Reading mutations in a minibinder against a MaoC family dehydratase

The target is a MaoC family dehydratase from Ferroplasma, or possibly one domain of it.

Target sequence: MNKTIVVTGSRTITEADIIMFAGISGDTHPATTNREYAANTSINGKIIAHGLLVISVSEGLFVMTNYYDWERIPLVTLGFENVRFPNPVFQGDTIHSEISIVSTRNSRSQKDKKVIVFHVEVKNQKGDTVCEYDHPLLVEVEEK

Starting binder sequence: GLFEEMIEQLELMLEIGVITRAEFERARQALERVYEANGNDDDDPAVVEALEREWERQMRRLARLIAERRQRRRRQ

Structure prediction before any mutation:
Amino acid sequence: MNKTIVVTGSRTITEADIIMFAGISGDTHPATTNREYAANTSINGKIIAHGLLVISVSEGLFVMTNYYDWERIPLVTLGFENVRFPNPVFQGDTIHSEISIVSTRNSRSQKDKKVIVFHVEVKNQKGDTVCEYDHPLLVEVEEK
Amino acid sequence: GLFEEMIEQLELMLEIGVITRAEFERARQALERVYEANGNDDDDPAVVEALEREWERQMRRLARLIAERRQRRRRQ
């Protein structure tokens, strides 16, 4: 539906990333932390990444595009909407994001700010969609 | 159809301020030339392929322009 306006760089999700995220989040489910558990329960025998880690990495990939001047233009994340995880991300998978614009509107409560809704589709090295969501941001409108 | 969806996305890019009106018009014209050269038929797979190739070219060009503009502002 919406045409992709930017394709991000890619990043490999490692077991170290997953273990660190388990530590930060407190979500230590053995599917993400225990190789023996994963070997007996995962469809490919590998440790699986948390869905929220995939979103977190995807956000970082968007930031790295410099599509907005993040250091100069104030912004606030308003949400993650319609989040889906159609396919899992395993340790060793490489992901990137394809981003489009869903809509924009002026902020009712803050002059000179807009709400911009981006659509983010995260894909693995095989081209499978592993995550997708709408991402509303409150962004200061830059004077020209 | 596909061409209309592409133009709508360009309009959103202009509205959020990431591209200029001149950049918008140049990209729009490039897509329009491809569409018209192929009979304005979004249902033809060959037209779809031509439009998708042109879209990718335009998005790469705009991405470079956006990055260059950001770099110049950071040096000022």
């Amino acid at each position: 539906m919406n045409k992709t306006i930017v394709v991000t760089g890619s990043r490999t999700i490692t077991e170290a990333d997953i273990i660190m995220f388990a530590g930060i989040s407190g979500d230590t489910h053995p599917a993400t932390t225990n190789r023996e558990y994963a070997a007996n329960t995962s469809i490919n025998g590998k440790i699986i990444a948390h869905g929220l880690l995939v979103i977190s990495v995807s956000e970082g990939l968007f930031v790295m595009t410099n599509y907005y001047d993040w250091e100069r233009i104030p912004l606030v994340t308003l949400g993650f909407e319609n989040v889906r995880f159609p396919n899992p991300v395993f340790q060793g998978d490489t992901i990137h994001s394809e981003i489009s614009i869903v809509s924009t509107r002026n902020s009712r409560s803050q002059k000179d700010k807009k709400v911009i809704v981006f659509h983010v589709e995260v894909k693995n090295q095989k081209g499978d969609t592993v995550c997708e969501y709408d991402h509303p941001l409150l962004v200061e409108v830059e004077e020209k | 159809g596909l061409f209309e969806e592409m133009i709508e996305q360009l309009e959103l890019m202009l509205e959020i301020g990431v591209i200029t009106r001149a950049e918008f018009e140049r990209a729009r014209q490039a897509l329009e030339r491809v569409y018209e050269a192929n009979g304005n038929d979004d249902d033809d797979p060959a037209v779809v392929e031509a439009l998708e190739r042109e879209w990718e070219r335009q998005m790469r060009r705009l991405a470079r322009l956006i990055a260059e503009r950001r770099q110049r502002r950071r040096r000022q």

All structures and outcomes here are computed predictions, with no affinity measurements behind them.

What happens when the binder's first helix takes two mutations, glutamate 5 to lysine and glutamate 15 to tryptophan? The design scores far below the starting binder, which remains the reference. Glu5 only grazes the target's Met1 and Lys3, while Glu15 rests against target Thr104. After the change, the complex cannot be placed with confidence. A positive charge near target Lys3 or a bulky ring near target Thr104 could be responsible, but the two cannot be separated.

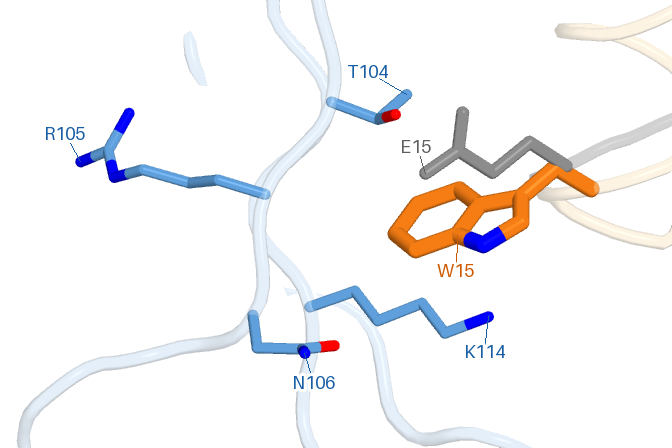
Glutamate 15 to tryptophan near target Thr104 and Lys114, with the old side chain gray, the new one orange and target residues blue. Here and below, any dashes link polar atoms that lie close in one sampled model; some don't hold up in repeat predictions, and the text doesn't count them.

How does glutamine 9 to alanine, in the same helix, fare? It scores level with the reference and is not kept. Gln9 lies against the target's Lys3, Ile5 and Ile101 and hydrogen bonds to the Ile101 backbone, whereas alanine reaches only Lys3. New hydrogen bonds, from binder Glu15 to target Thr104 and binder Arg70 to the target's Tyr68 backbone, may offset the loss.

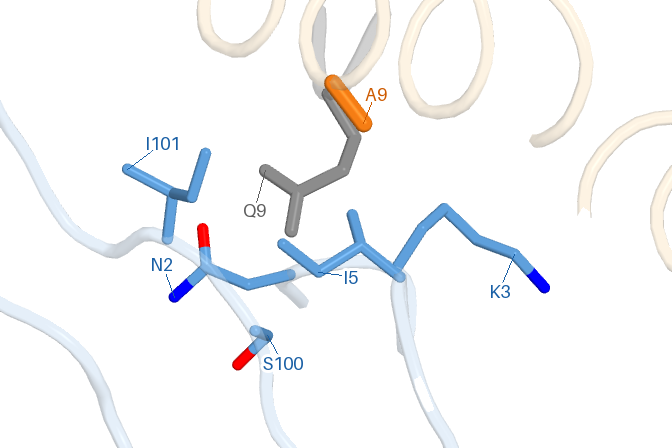
Glutamine 9 to alanine beside target Lys3, Ile5 and Ile101.

What about arginine 64 to glycine, in the binder's third helix? The calculation is indifferent, and the reference stands. Neither residue has a lasting contact with the target. Glycine generally destabilizes helices, but no such cost shows here.

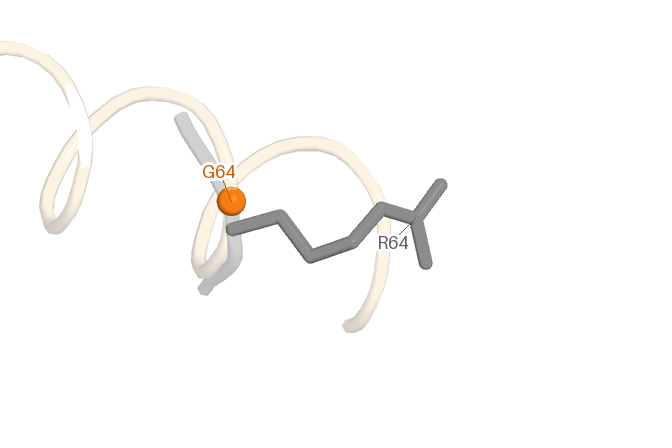
Arginine 64 to glycine, with no target residue close enough to draw.

Does arginine 73 to asparagine, near the end of that helix, change the prediction? The design scores about the same and is set aside. Binder Arg73 sits close to another positive charge, the target's Arg72, which asparagine only brushes. Removing the possible repulsion is evidently not enough in this design.

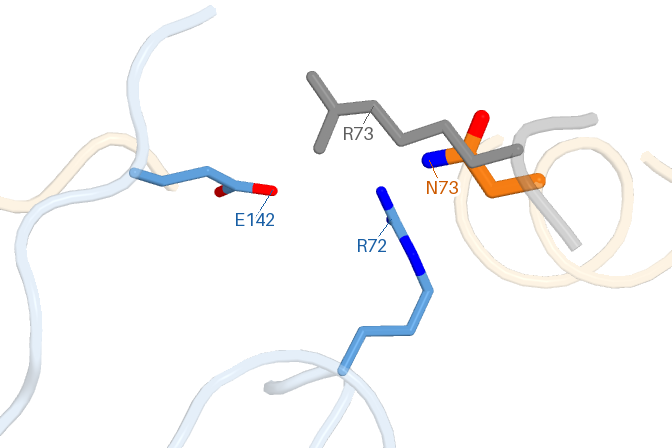
Arginine 73 to asparagine near target Arg72 and Glu142.

How does the binder respond to glutamate 15 to methionine? The modelled interface is about as good as before, so the reference is unchanged. Methionine keeps the contact with target Thr104, and its backbone hydrogen bonds to target Lys114. This suggests that the negative charge at position 15 is dispensable.

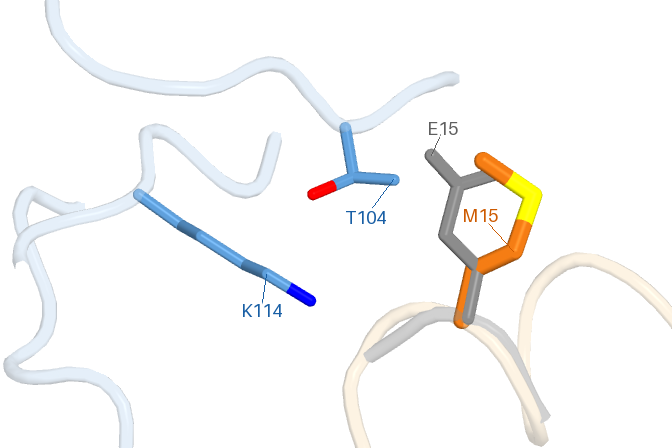
Glutamate 15 to methionine beside target Thr104 and Lys114.

What follows from leucine 12 to alanine, in the first helix? The design ties with the reference and is not adopted. Alanine still touches target Ile101, as leucine does. Binder Met13 loses its contact with that residue, and binder Glu15 trades packing for a hydrogen bond at target Thr104. A large side chain seems optional at position 12.

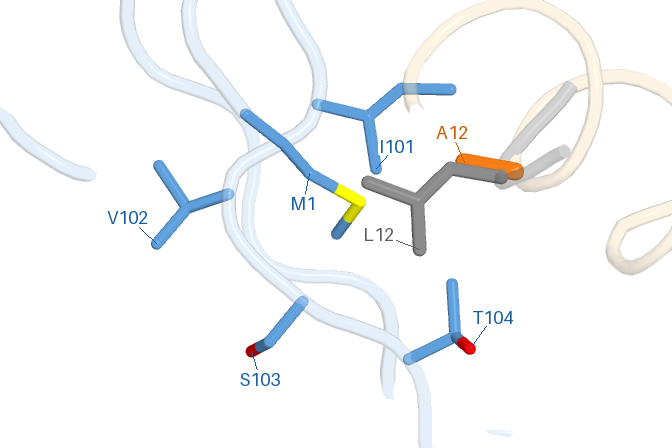
Leucine 12 to alanine near target Ile101, Ser103 and Thr104.

What is the effect of isoleucine 16 to alanine together with alanine 63 to glutamine? The design is expected to be a stronger binder and becomes the reference. At the end of the first helix, Ile16 nestles among the target's Tyr68, Ile101, Thr104, Ile116 and Phe118. Alanine retains only the Ile116 contact and a hydrogen bond from its own backbone to Tyr68. In the third helix, Ala63 has no steady partner, while glutamine lightly touches target Val6, Val7 and Tyr67. Binder Glu15 also gains a backbone hydrogen bond to target Lys114. With so much packing lost, the contacts do not readily explain the gain, and neither mutation can be credited alone.

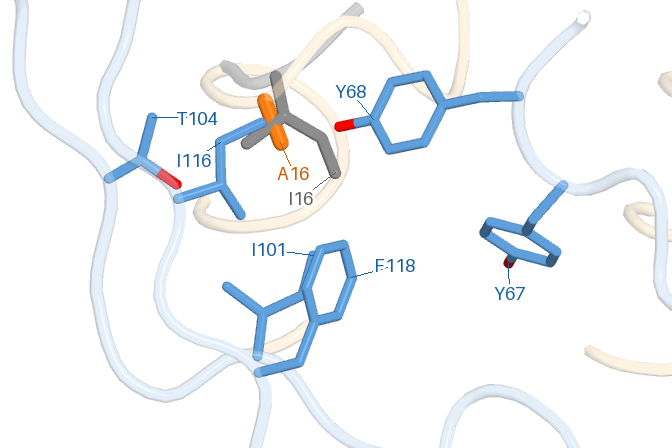
Isoleucine 16 to alanine among target Tyr68, Ile101, Thr104, Ile116 and Phe118.

Where does arginine 73 to glutamine leave the design? It outperforms the reference in silico and replaces it. In the outgoing reference, Arg73 forms a salt bridge with target Glu142 but presses against the like-charged target Arg72. Glutamine only skims target Asp69 and Arg72. Elsewhere, binder Gln63 and Arg70 gain hydrogen bonds to the backbone of target Thr65 and Asn66, respectively, although Arg70 loses its salt bridge with target Asp69. Since asparagine made no difference earlier, these rearrangements may matter more than removing the charge.

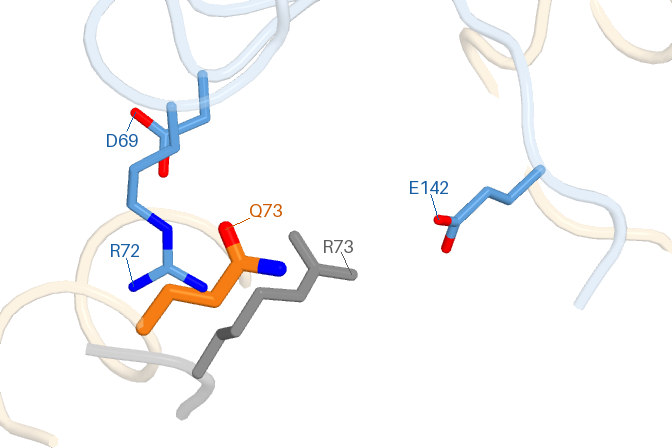
Arginine 73 to glutamine near target Asp69, Arg72 and Glu142.

How do alanine 16 to glutamine and arginine 74 to isoleucine perform together? They are heavily disfavored by the calculation and are dropped. In the reference, Ala16 touches target Ile116, and Arg74, at the end of the third helix, hydrogen bonds to target Asn66. The mutant has no reliable modelled arrangement. A polar amide may suit the largely hydrophobic patch poorly, and isoleucine cannot replace arginine's hydrogen bond, so either could be at fault.

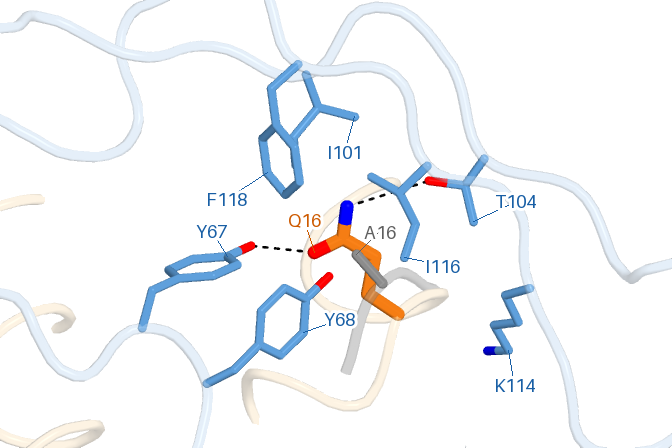
Alanine 16 to glutamine near target Tyr68, Ile101, Ile116 and Phe118.

What does glutamate 15 to proline do to this reference? The modelled interface deteriorates sharply, and the mutation is not kept. Proline preserves the packing on target Thr104 and the backbone bond to target Lys114, but cannot make glutamate's hydrogen bond to Thr104. Binder Gln9 and Met13 both lose their packing on target Ile101, and binder Gln63 loses its bond to target Thr65. Proline constrains the backbone, and in this setting it may shift how the helix sits.

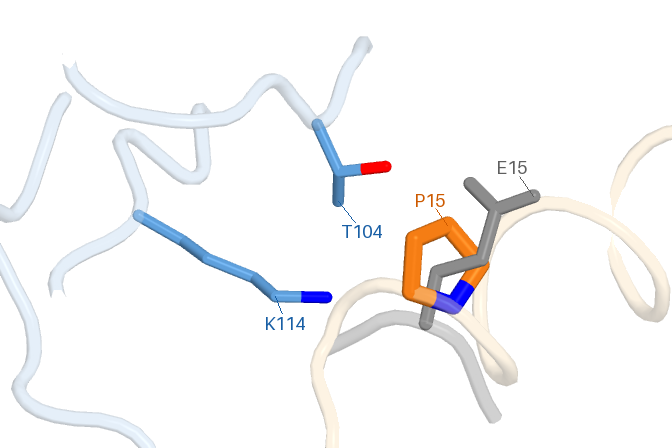
Glutamate 15 to proline beside target Thr104 and Lys114.

What comes of methionine 59 to tyrosine with arginine 74 to asparagine, both in the third helix? The design is expected to be a much weaker binder, and the reference holds. Met59 lies against Ile5 in a target strand, and Arg74 bonds to target Asn66, but no dependable complex emerges for the mutant. Tyrosine may be too bulky, or asparagine too short. Both designs that replace Arg74 fare badly, though each carries another mutation.

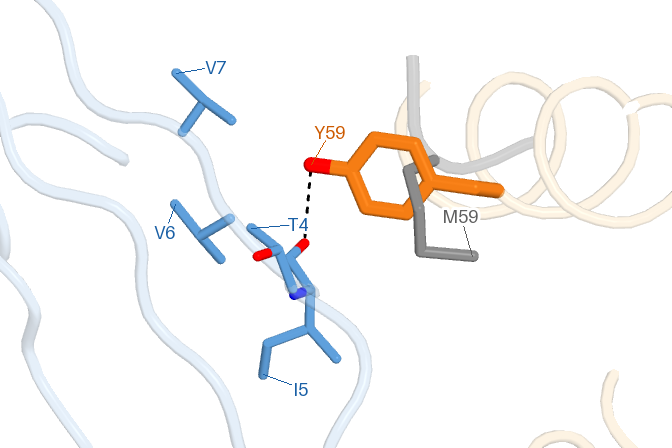
Methionine 59 to tyrosine near target Thr4, Ile5, Val6 and Val7.

How does glutamine 63 to methionine compare? It scores far below the reference and is discarded. Gln63 hydrogen bonds to the backbone of target Thr65, while methionine instead leans on target Tyr67. Binder Ile66 loses its own contact with that tyrosine, and the first helix loses contacts with target Ile101 and Thr104. The two side chains are similar in size, so the amide's ability to bond to the target backbone is probably what matters.

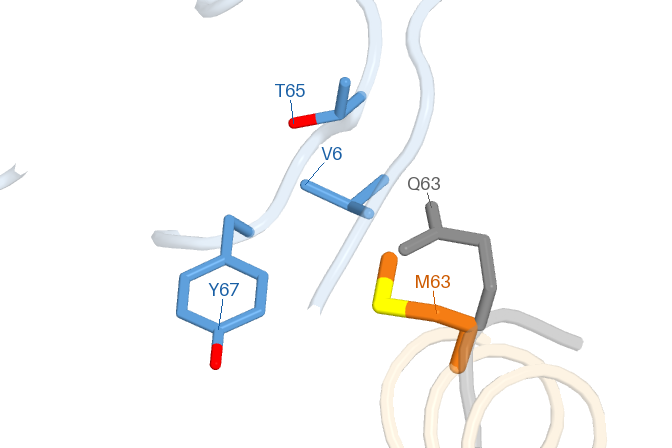
Glutamine 63 to methionine near target Val6, Thr65 and Tyr67.

What results from alanine 16 to isoleucine combined with arginine 70 to asparagine? The modelled interface improves, and this design becomes the reference. Isoleucine again reaches target Ile101, Thr104 and Phe118 as well as Ile116. In the third helix, Asn70 keeps arginine's hydrogen bonds to the backbone of target Asn66 and Tyr67, with less packing along that loop. Binder Gln63 now bonds to the target's Val7 backbone, and binder Arg74 forms a salt bridge with target Asp69. Refilling the hydrophobic patch plausibly helps, but the mutations are not tested separately.

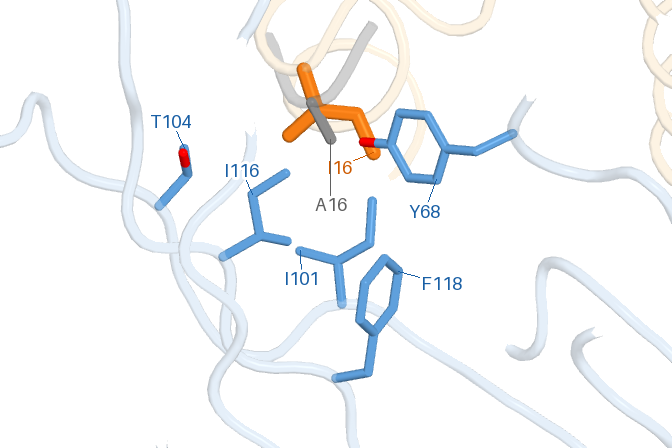
Alanine 16 to isoleucine among target Tyr68, Ile101, Thr104, Ile116 and Phe118.

What does glutamate 15 to proline do with Ile16 and Asn70 in place? It is favored by the calculation and carried into the new reference. Glutamate rests on target Thr104, whereas proline makes only glancing contact with target Thr104, Lys114 and Val141, so the contacts do not account for the gain. In this reference, Glu15 has no hydrogen bond to lose, and Ile16 may hold the helix end in place. The same mutation can have opposite effects in closely related sequences.

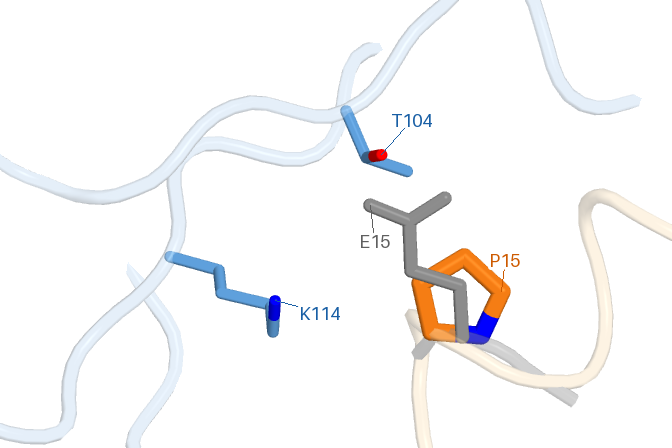
Glutamate 15 to proline near target Thr104 and Lys114.

How do glutamate 49 to alanine and glutamine 71 to arginine, in the third helix, affect the design? It scores on a par with the reference, and neither is retained. Position 49 makes no steady contact with the target, and either residue at 71 just grazes target Asn66. Both seem too peripheral to matter much.

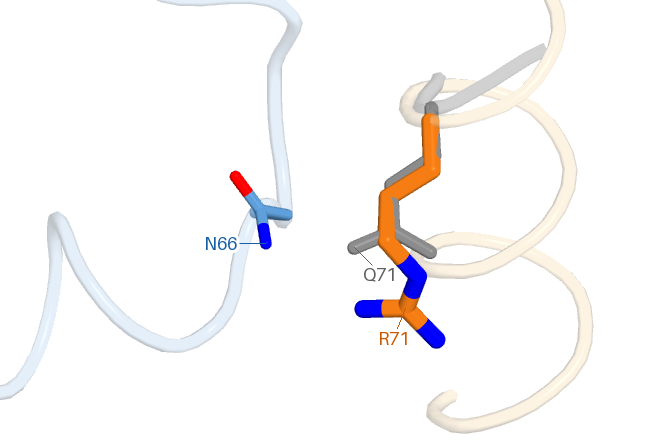
Glutamine 71 to arginine near target Asn66.

What about glutamate 52 to aspartate with glutamine 73 to arginine? Predicted binding is essentially unchanged, as is the reference. In the third helix, the shorter Asp52 preserves the salt bridge with target Lys3. Gln73 hydrogen bonds to target Arg72, and Arg73 does so through its backbone while placing its charge near target Arg72 and Lys144. A new backbone bond from binder Gly17 to target Lys144 may compensate. Glutamine's earlier advantage thus appears to depend on context.

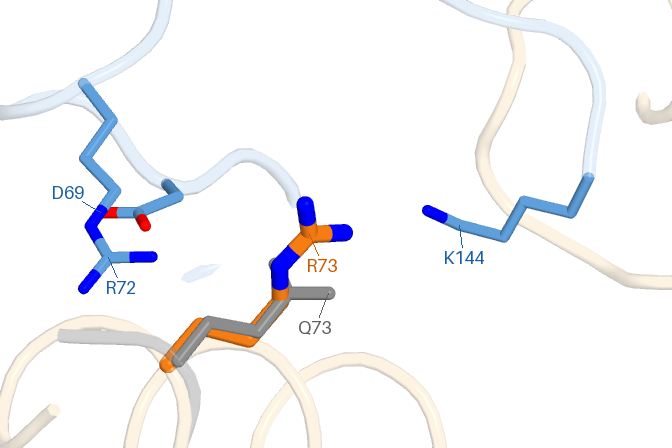
Glutamine 73 to arginine near target Asp69, Arg72 and Lys144.

What is predicted for proline 15 to glutamate with glutamine 63 to alanine? The design underperforms in silico and is not kept. Glu15 regains its packing on target Thr104. Alanine gives up Gln63's packing on target Val6 and its hydrogen bond to the target's Val7 backbone. Binder Thr20 and Asn70 also lose contact with target Lys144 and Tyr68, respectively. The result fits a role for Gln63, but undoing the proline could explain it too.

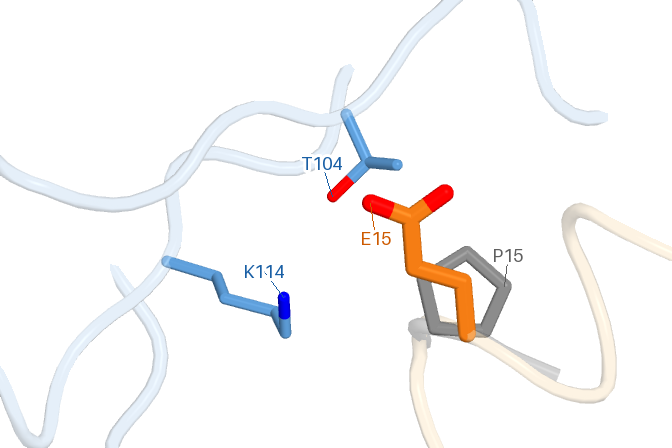
Proline 15 to glutamate beside target Thr104 and Lys114.

How does glutamate 49 to alanine behave alone? The calculation shows no real preference, so the reference stays. Neither side chain engages the target steadily, in keeping with the earlier paired result.

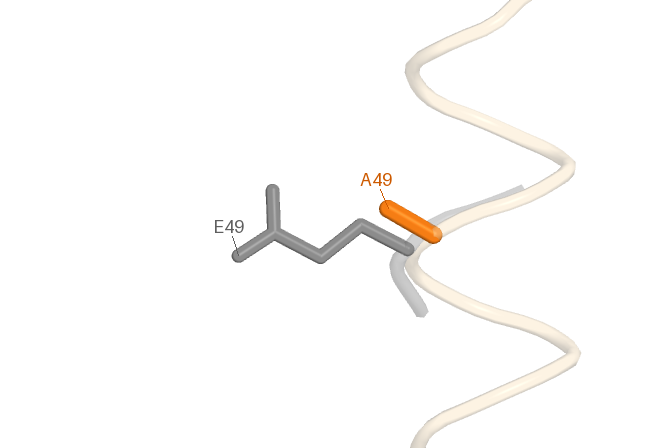
Glutamate 49 to alanine, with no target residue within drawing range.

What happens with isoleucine 16 to methionine and valine 18 to isoleucine? The design scores far below the reference and is dropped. Met16 touches target Thr104, Lys114 and Ile116, but loses Ile101, Phe118 and the backbone bond to Tyr68. In the binder's adjoining loop, Val18 lies against target Tyr67 and Tyr68, while Ile18 reaches only Tyr67. Both mutations preserve hydrophobic character, so shape is the likely problem, though the blame cannot be divided.

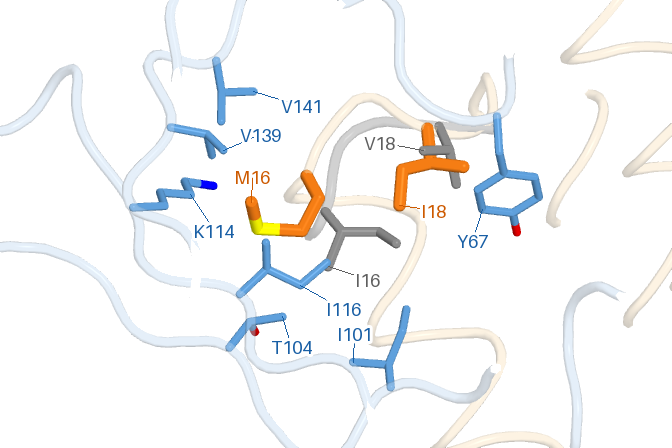
Isoleucine 16 to methionine and valine 18 to isoleucine near target Tyr67, Ile101, Thr104, Lys114 and Ile116.

The best design overall is the last reference, which scores far above the start and has a confidently predicted interface. It carries glutamate 15 to proline, alanine 63 to glutamine, arginine 70 to asparagine and arginine 73 to glutamine, with Ile16 restored.

Final binder sequence: GLFEEMIEQLELMLPIGVITRAEFERARQALERVYEANGNDDDDPAVVEALEREWERQMRRLQRLIAERNQRQRRQ

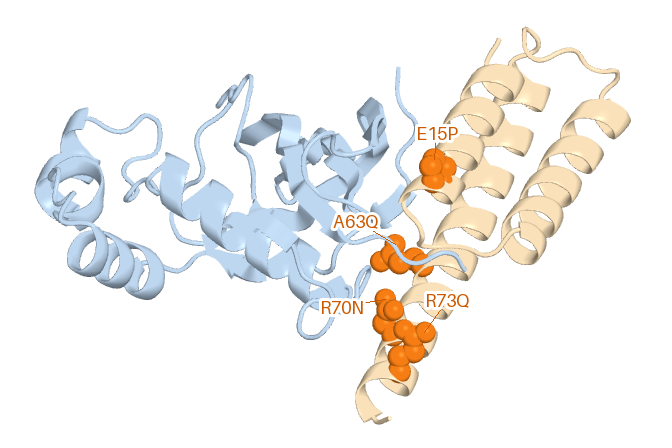
The final complex, with the target pale blue, the binder pale orange and side chains that differ from the start as orange spheres.

For this target, the predictions favor a compact hydrophobic residue at binder position 16, with isoleucine covering target Ile101, Ile116 and Phe118, and binder Val18 against target Tyr67 and Tyr68. They favor glutamine at binder position 63, where an amide can bond to the target backbone. Along the target's loop from Asn66 to Arg72, the best model uses polar partners: binder Asn70, Gln73 and Arg74. It also keeps binder Met13 and Met59 on target Ile5, Trp55 on target Lys3 and Thr4, and an acidic residue at 52 paired with target Lys3, though none is tested alone. Binder positions 9, 12, 49, 64 and 71 tolerate the changes tried.

The predictions argue against methionine at binder position 63, and against proline at 15 in the setting of Ala16 and Arg70, although it helps alongside Ile16 and Asn70. On the less certain evidence of paired mutations, they also discourage lysine at 5, large aromatic rings at 15 or 59, longer side chains at 16, isoleucine at 18 and the loss of Arg74.